# Fitting a nanobody to a YceI family protein

An arginine, long and positively charged, stands on a helix in a YceI family protein from Chitinophagaceae, our target. The site around it includes serines, a glutamate and a loop rich in hydrophobic residues.

The target sequence is: MTRINPFRLLIALPLIFAATTISAQPVHKTASYEIVLKGTSNLHDWSMKAAGAGLEANFTVLPTKIASVNPPMIFNLPVKSLKSNESSMDSRAYNALNANKFPNITFRLVSAVTGAATGNHAPVRANGQLTISGTTRDIVLNATTVTNPDGSVQITGTQTIRFSEYGLKAPSFMLGALRCGDELTITYNVRFN

The starting nanobody is: QVQLVESGGGLVQAGGSLKVSCAASGRTLSNQPVAWFRQAPGKEREFVSGILSGGSTFYADSVKGRFTISRDNTKNTVSLQMDSLKPEDTAVYYCAAEFLIETEDGGSVEYYYWGQGTQVTVSS

A model of the two together, with the target as the first chain:
Amino acid sequence: MTRINPFRLLIALPLIFAATTISAQPVHKTASYEIVLKGTSNLHDWSMKAAGAGLEANFTVLPTKIASVNPPMIFNLPVKSLKSNESSMDSRAYNALNANKFPNITFRLVSAVTGAATGNHAPVRANGQLTISGTTRDIVLNATTVTNPDGSVQITGTQTIRFSEYGLKAPSFMLGALRCGDELTITYNVRFN
Amino acid sequence: QVQLVESGGGLVQAGGSLKVSCAASGRTLSNQPVAWFRQAPGKEREFVSGILSGGSTFYADSVKGRFTISRDNTKNTVSLQMDSLKPEDTAVYYCAAEFLIETEDGGSVEYYYWGQGTQVTVSS
Repeated sequence: MTRINPFRLLIALPLIFAATTISAQPVHKTASYEIVLKGTSNLHDWSMKAAGAGLEANFTVLPTKIASVNPPMIFNLPVKSLKSNESSMDSRAYNALNANKFPNITFRLVSAVTGAATGNHAPVRANGQLTISGTTRDIVLNATTVTNPDGSVQITGTQTIRFSEYGLKAPSFMLGALRCGDELTITYNVRFN
Repeated sequence: QVQLVESGGGLVQAGGSLKVSCAASGRTLSNQPVAWFRQAPGKEREFVSGILSGGSTFYADSVKGRFTISRDNTKNTVSLQMDSLKPEDTAVYYCAAEFLIETEDGGSVEYYYWGQGTQVTVSS
């Protein structure tokens, strides 16, 4: 018993465990965003853009990726923040989206799964609920995340939806001369700092 | 009250050119979408060309490449330059403008105003 001291062995064991511990921490972040809507018509393609700040989300972060996105996360996009180069087009979009009654487009996160990182890039598959003009639909967002050394996270992706999925008719203007296609492409670029 | 007046119609030989203009009184056209429509005898009114508030233009396929819509904010007019005219371009040409009127609840409604039309006749 004098050749191996139990006290010396116990002291060595705690030091080994302490050297190997790595943990993820919840991090509250605020976001800035840019959203681009693109669509078609019988005459030409069109686009609208919105930008803003003050979105909040909670993440669990590892050194090289986001480990999880923690519900609830709700993104409210004011409909009247959507702008094109044409003020008359903006007003038509607000009427078509019934913006006075439903002032926001809302995305509510339900769950998200992060994939394997390649460098500081990782895919995220987010299940959520998108509400437009009072109609809610389940959607899946497939996004790319970039984690930066300063702790910021960039999230980008593209999603296609249809007016008809939300109980809306695609807009027509100028007494039917300009008729928009049913499909919208949403490109989002969100930066959490 | 908004009034729209078309001018510049007339008789022209096939292959010739003509310019029709739409002038507004009572309100400016500078921020308004404006479109040209035409109606030949026995036919339904059809879209010809339009110009949006930011200057984007669009054309019916039958006139694309021959007609040019333009806006002159100093004259409060929208004009349609019609080149390479064909007998099938013979019609009454109408301008239409859309104005947004604020409602009491802070929303807006779209009102369409029409001119009386100007006759364009293309002879062979």

Every structure and binding outcome here is computed rather than measured. Residues are numbered sequentially along each chain, with no antibody numbering scheme. Each variant is made from the best design so far, the incumbent, and compared with it.

## 1. L52→G + G55→P + S108→E + Y112→F

Is it true that L52→G + G55→P + S108→E + Y112→F would leave binding unaffected? Yes, predicted binding is essentially unaffected, and the starting design stays the incumbent.

In CDR2, glycine gives up the leucine's packing on target E86, while P55 only grazes the site. In CDR3, F112 still rests on target L175 but loses the hydrogen bond to target R92. Gains may offset these losses, including a backbone hydrogen bond from binder E108 to target N95.

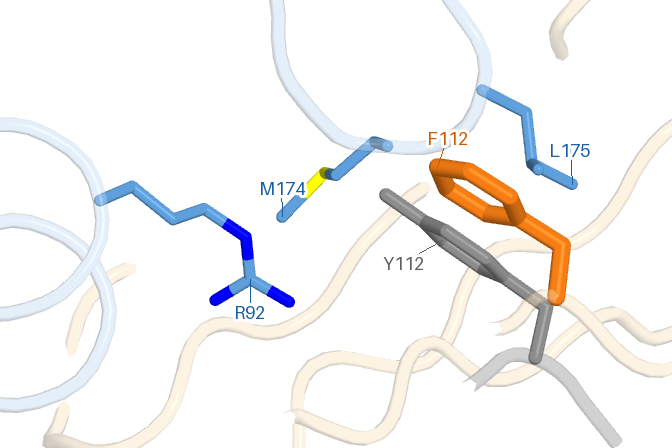
Y112→F near target R92, M174 and L175, with the old side chain gray, the new one orange and target residues blue. Each close-up shows one of several predicted models, with close polar atoms joined by dashes; the text counts only contacts that most of the models share.

## 2. E98→S + L100→V + E110→R + Y112→F

May I ask whether E98→S + L100→V + E110→R + Y112→F is bad news for binding? Yes, predicted binding falls sharply, and the variant is dropped.

In the incumbent, CDR3 glutamates E98 and E110 form salt bridges with target R92. Removing both and adding a positive charge plausibly turns attraction into repulsion. However, the variant cannot be placed reliably on the target, and no single mutation can be blamed.

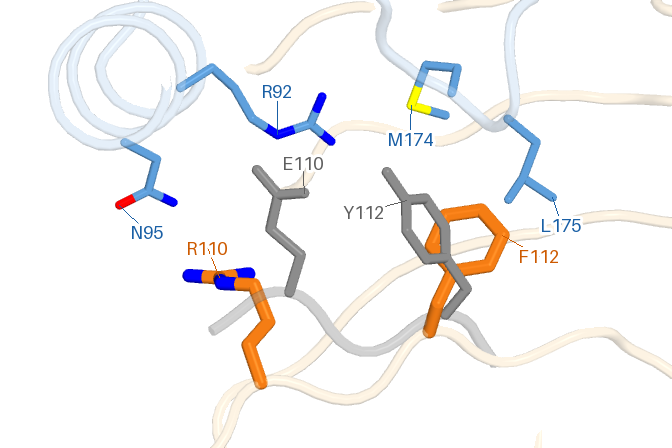
Y112→F + E110→R laid onto the incumbent's pose, beside target R92, N95, M174 and L175.

## 3. Y112→D

Does Y112→D make the nanobody bind better? No, predicted binding stays about the same, so the tyrosine remains.

Aspartate loses the hydrogen bond to target R92 but still lies against target L175. Binder E98 gains a hydrogen bond to the backbone of target M174, and binder F58 meets target L178. The aromatic ring seems dispensable in this design.

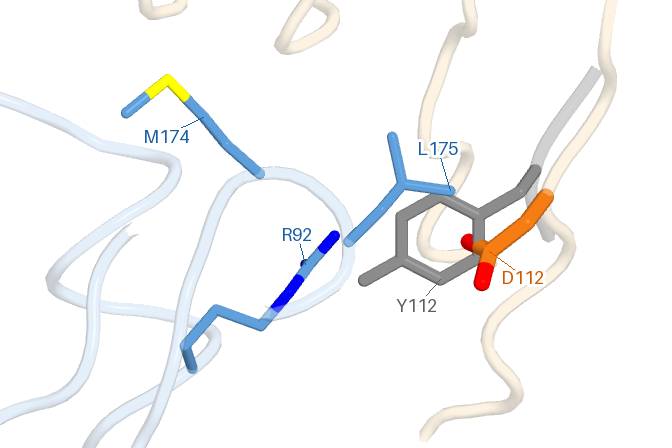
Y112→D beside target R92, M174 and L175.

## 4. L52→F + S53→H + G54→S + S56→H

Should L52→F + S53→H + G54→S + S56→H be considered a gain-of-binding variant? No, it is predicted to be neutral, and the incumbent stands.

Within CDR2, the larger F52 reaches beyond target E86 to F173 and L178, and binder S54 adds a hydrogen bond to that glutamate. But binder H53 keeps only its backbone bond to E86, losing target S87 and S88, and binder H56 no longer bonds to E86. Extra packing and lost polar contacts may cancel.

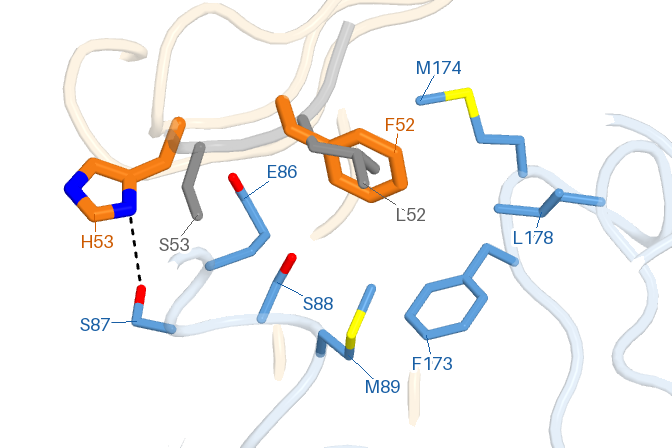
L52→F + S53→H among target E86, S87, S88, F173 and L178.

## 5. Y112→V

Is it true that Y112→V would leave binding unchanged? Yes, modelled binding hardly moves, and the mutation is not kept.

Like aspartate, valine holds on to target L175 and gives up the hydrogen bond to target R92. Such different side chains faring alike suggests a tolerant position.

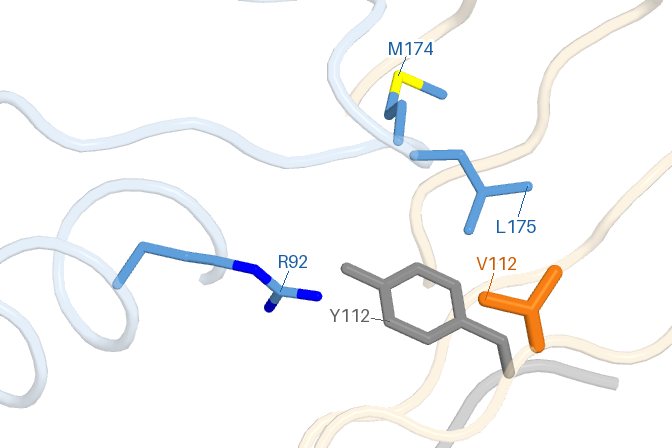
Y112→V beside target R92, M174 and L175.

## 6. E98→S

Is E98→S bad news for binding? No, it is good news: predicted binding improves, and this variant becomes the incumbent.

The salt bridge from this CDR3 position to target R92 becomes a hydrogen bond. Binder L100 now packs against that arginine, while binder Y112 settles on target M174 and bonds to its backbone. With binder E110 already supplying a countercharge, a small side chain may be worth more here because it lets its neighbours fit closely.

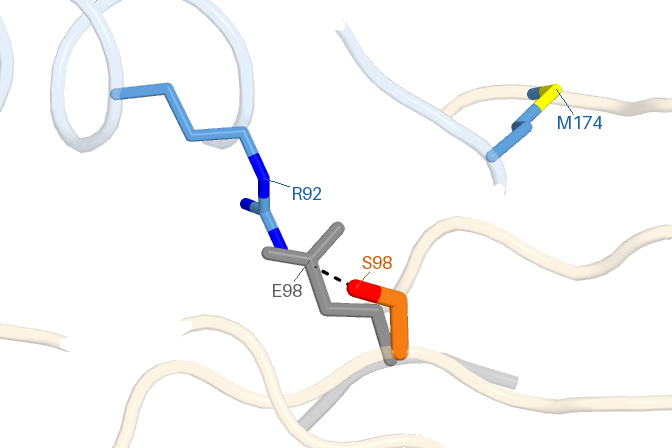
E98→S beside target R92 and M174.

## 7. I51→D + L52→T + G54→Q + Y112→F

Does I51→D + L52→T + G54→Q + Y112→F improve binding? No, it is predicted to bind far worse and is discarded.

The incumbent's L52 and G54 engage target E86, and its Y112 bonds to the backbone of target M174 and L175. No dependable complex emerges for the variant, so new contacts cannot explain the fall. One possibility is that a charge in place of hydrophobic I51 unsettles CDR2.

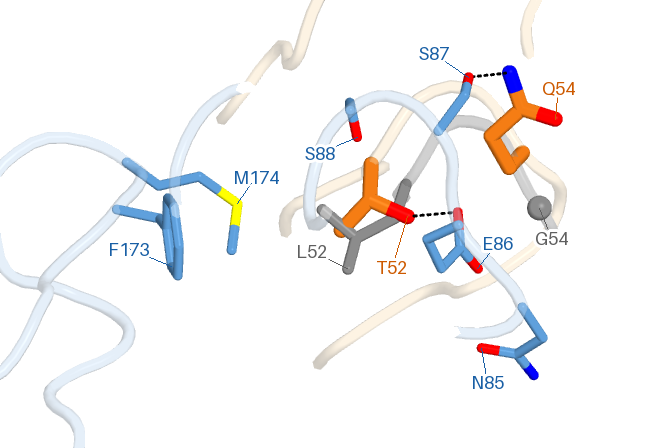
L52→T + G54→Q near target N85, E86, S87, S88, F173 and M174.

## 8. S56→D

Should S56→D count as a gain-of-binding variant? No, it loses predicted binding, so the serine stays.

Binder S56 hydrogen-bonds to target E86 through both backbone and side chain. Aspartate loses these bonds and merely brushes target N85. A hydroxyl can donate to a glutamate, whereas another carboxylate is probably repelled.

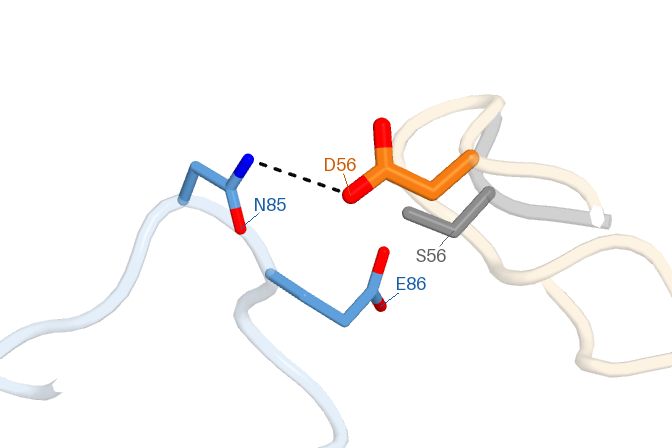
S56→D beside target N85 and E86.

## 9. I51→L + G55→A + E110→Q + Y112→L

Would I51→L + G55→A + E110→Q + Y112→L leave binding unaffected? No, computed binding drops steeply, and the incumbent holds.

Binder I51 and G55 have only glancing contact with the target, but E110 supplies the remaining salt bridge to target R92. Neutralizing it is a reasonable suspect, as is disturbing binder Y112's bonds to the backbone of target M174 and L175. The variant's placement is too uncertain to check either idea.

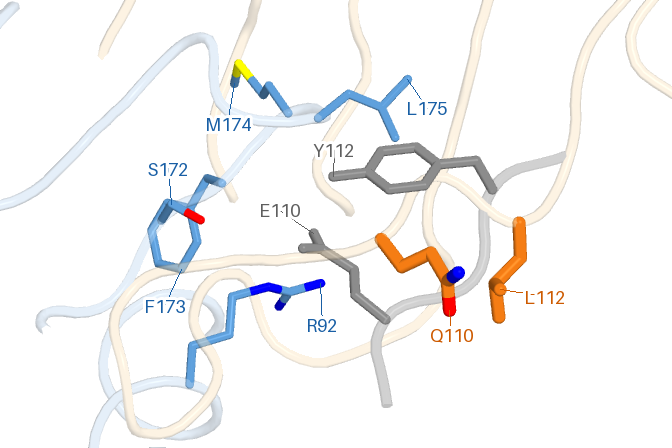
E110→Q + Y112→L laid onto the incumbent's pose, near target R92, F173, M174 and L175.

## 10. P33→I

May I ask whether P33→I is bad news for the nanobody? No, it is good news for predicted binding, and I33 joins S98 in the new incumbent.

In CDR1, proline lies against target S88 and R92. Isoleucine keeps these contacts and also reaches target M174, while binder S53 gains packing and a backbone hydrogen bond with target S88. A branched hydrocarbon suits the methionine's nonpolar side chain, which likely contributes to the gain.

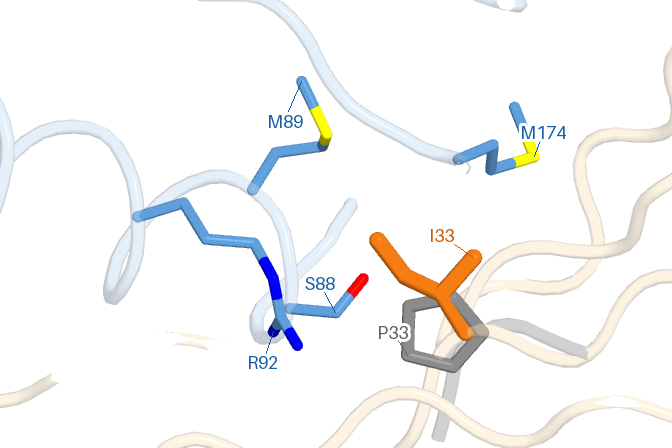
P33→I among target S88, M89, R92 and M174.

## 11. S108→G

Does S108→G make the nanobody bind better? No, expected binding stays about level, and the serine is retained.

This CDR3 position hydrogen-bonds to target N95 through its backbone. Glycine makes the same bond, so the side chain appears to add little.

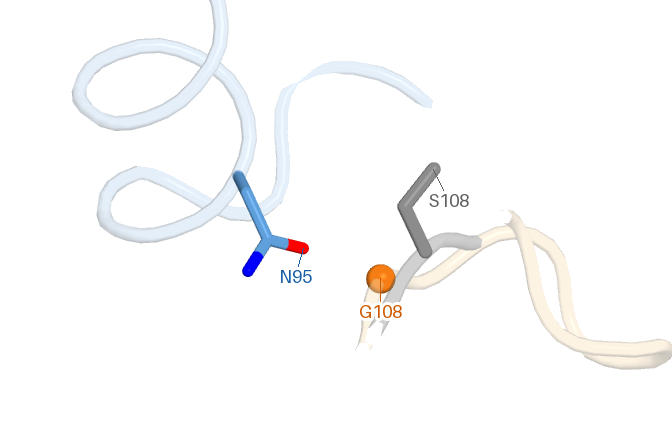
S108→G beside target N95.

## 12. Q32→T

Should Q32→T be considered a gain-of-binding variant? No, the prediction is neutral, and the incumbent is unchanged.

The CDR1 glutamine only skims target R92, and threonine only skims target S88. There seems to be little to lose or gain.

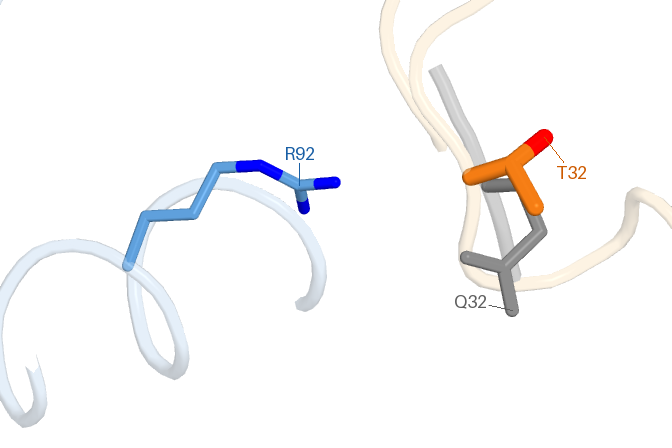
Q32→T near target R92.

## 13. Q32→T + L52→F + S56→T + T57→G

Is it true that Q32→T + L52→F + S56→T + T57→G would leave binding unaffected? No, predicted binding rises, and all four mutations pass into the new incumbent.

Where binder L52 packs only against target E86, F52 also meets target H44, M89 and L178. Binder T56 keeps a hydroxyl and the bonds to E86, T32 stays marginal, and G57 makes no lasting contact. Elsewhere packing shifts, with framework F37 moving from target L175 to M174.

The phenylalanine is a likely contributor, though no variant isolates it. It also appears in the neutral variant 4, where neighbouring hydrogen bonds are lost, so the ring may pay off only when those survive.

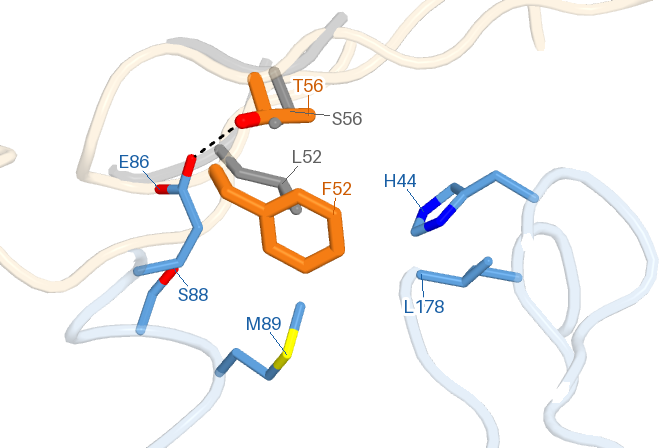
L52→F + S56→T among target H44, E86, S88, M89 and L178.

## 14. S98→A + F99→Y + S108→G + Y111→E

Is S98→A + F99→Y + S108→G + Y111→E bad news for binding? No, the prediction is neither good nor bad, and nothing is carried forward.

Binder A98 keeps a backbone hydrogen bond to target R92 and adds packing on target M174, while binder G108 keeps its bond to target N95. Binder positions 99 and 111 have little or no contact either way. Binder Y112 gains a bond to the backbone of target L175, perhaps balancing one lost between binder G106 and target N100.

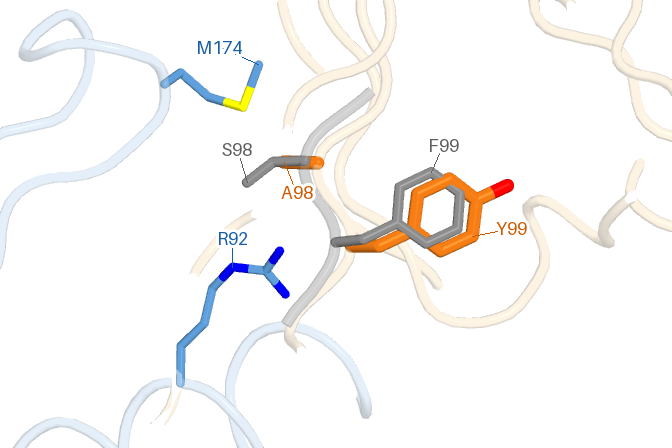
S98→A + F99→Y beside target R92 and M174.

## 15. F52→N + G55→P + E102→P + S108→W

Does F52→N + G55→P + E102→P + S108→W strengthen binding? No, it is predicted to bind far worse, and the incumbent stays.

Binder N52 hydrogen-bonds to target E86 but abandons target H44, M89 and L178. Binder G54 and T56 lose their bonds to E86, and W108 trades a backbone bond to target N95 for packing. Neither proline holds a contact. Losing packing and hydrogen bonds together in CDR2 may explain the drop, since variant 1 tolerates P55 and a small residue at 52 without losing those bonds.

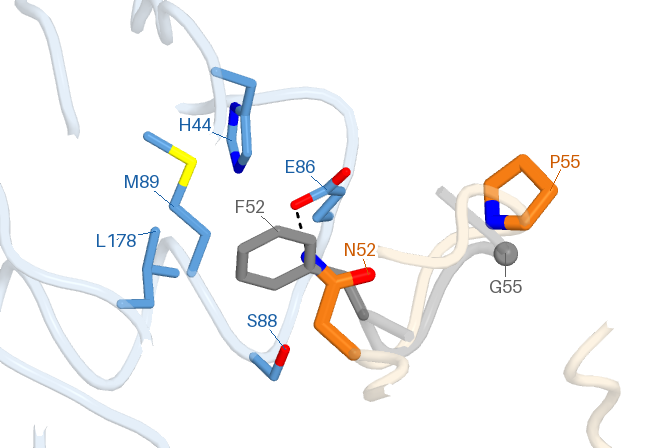
F52→N + G55→P among target H44, E86, S88, M89 and L178.

## What this target wants

The best design is variant 13, which carries Q32→T + P33→I + L52→F + S56→T + T57→G + E98→S. Its predicted binding is far better than the starting design's, although confidence in the modelled interface is only moderate.

Its sequence is: QVQLVESGGGLVQAGGSLKVSCAASGRTLSNTIVAWFRQAPGKEREFVSGIFSGGTGFYADSVKGRFTISRDNTKNTVSLQMDSLKPEDTAVYYCAASFLIETEDGGSVEYYYWGQGTQVTVSS

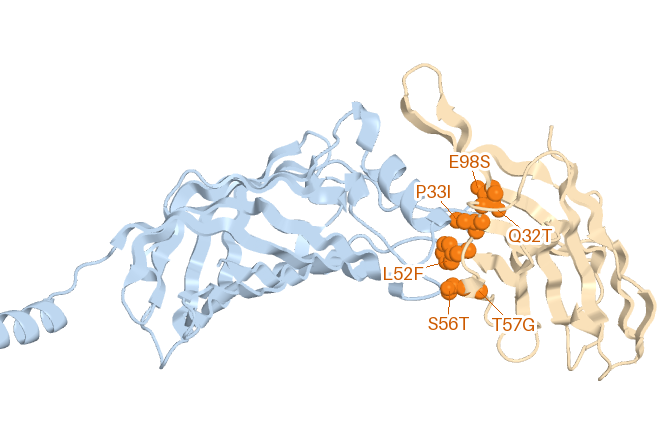
The whole final complex, with the target pale blue, the binder pale orange and side chains that differ from the start as orange spheres.

Around target E86, S87 and S88, the predictions favor small hydrogen-bond donors in CDR2: the hydroxyls of S53 and T56 and the backbone of G54. Beside them, an aromatic ring at binder position 52 appears to suit target H44, M89 and L178.

At target R92, they favor a small neutral residue at binder position 98, with E110 supplying the salt bridge and L100 the packing. Isoleucine at binder position 33 spans that arginine and target M174. Binder F37, F47, F58, Y112 and W114 cover the target's hydrophobic loop, though position 112 accepts other side chains in the starting design. Binder positions 32 and 108 are indifferent to the single mutations tried.

The predictions argue against a negative charge at binder position 56, facing target E86. More tentatively, because the evidence comes from combined mutations, they also argue against removing the charge at binder position 110, adding one at 51, or stripping CDR2 of its packing and hydrogen bonds at once.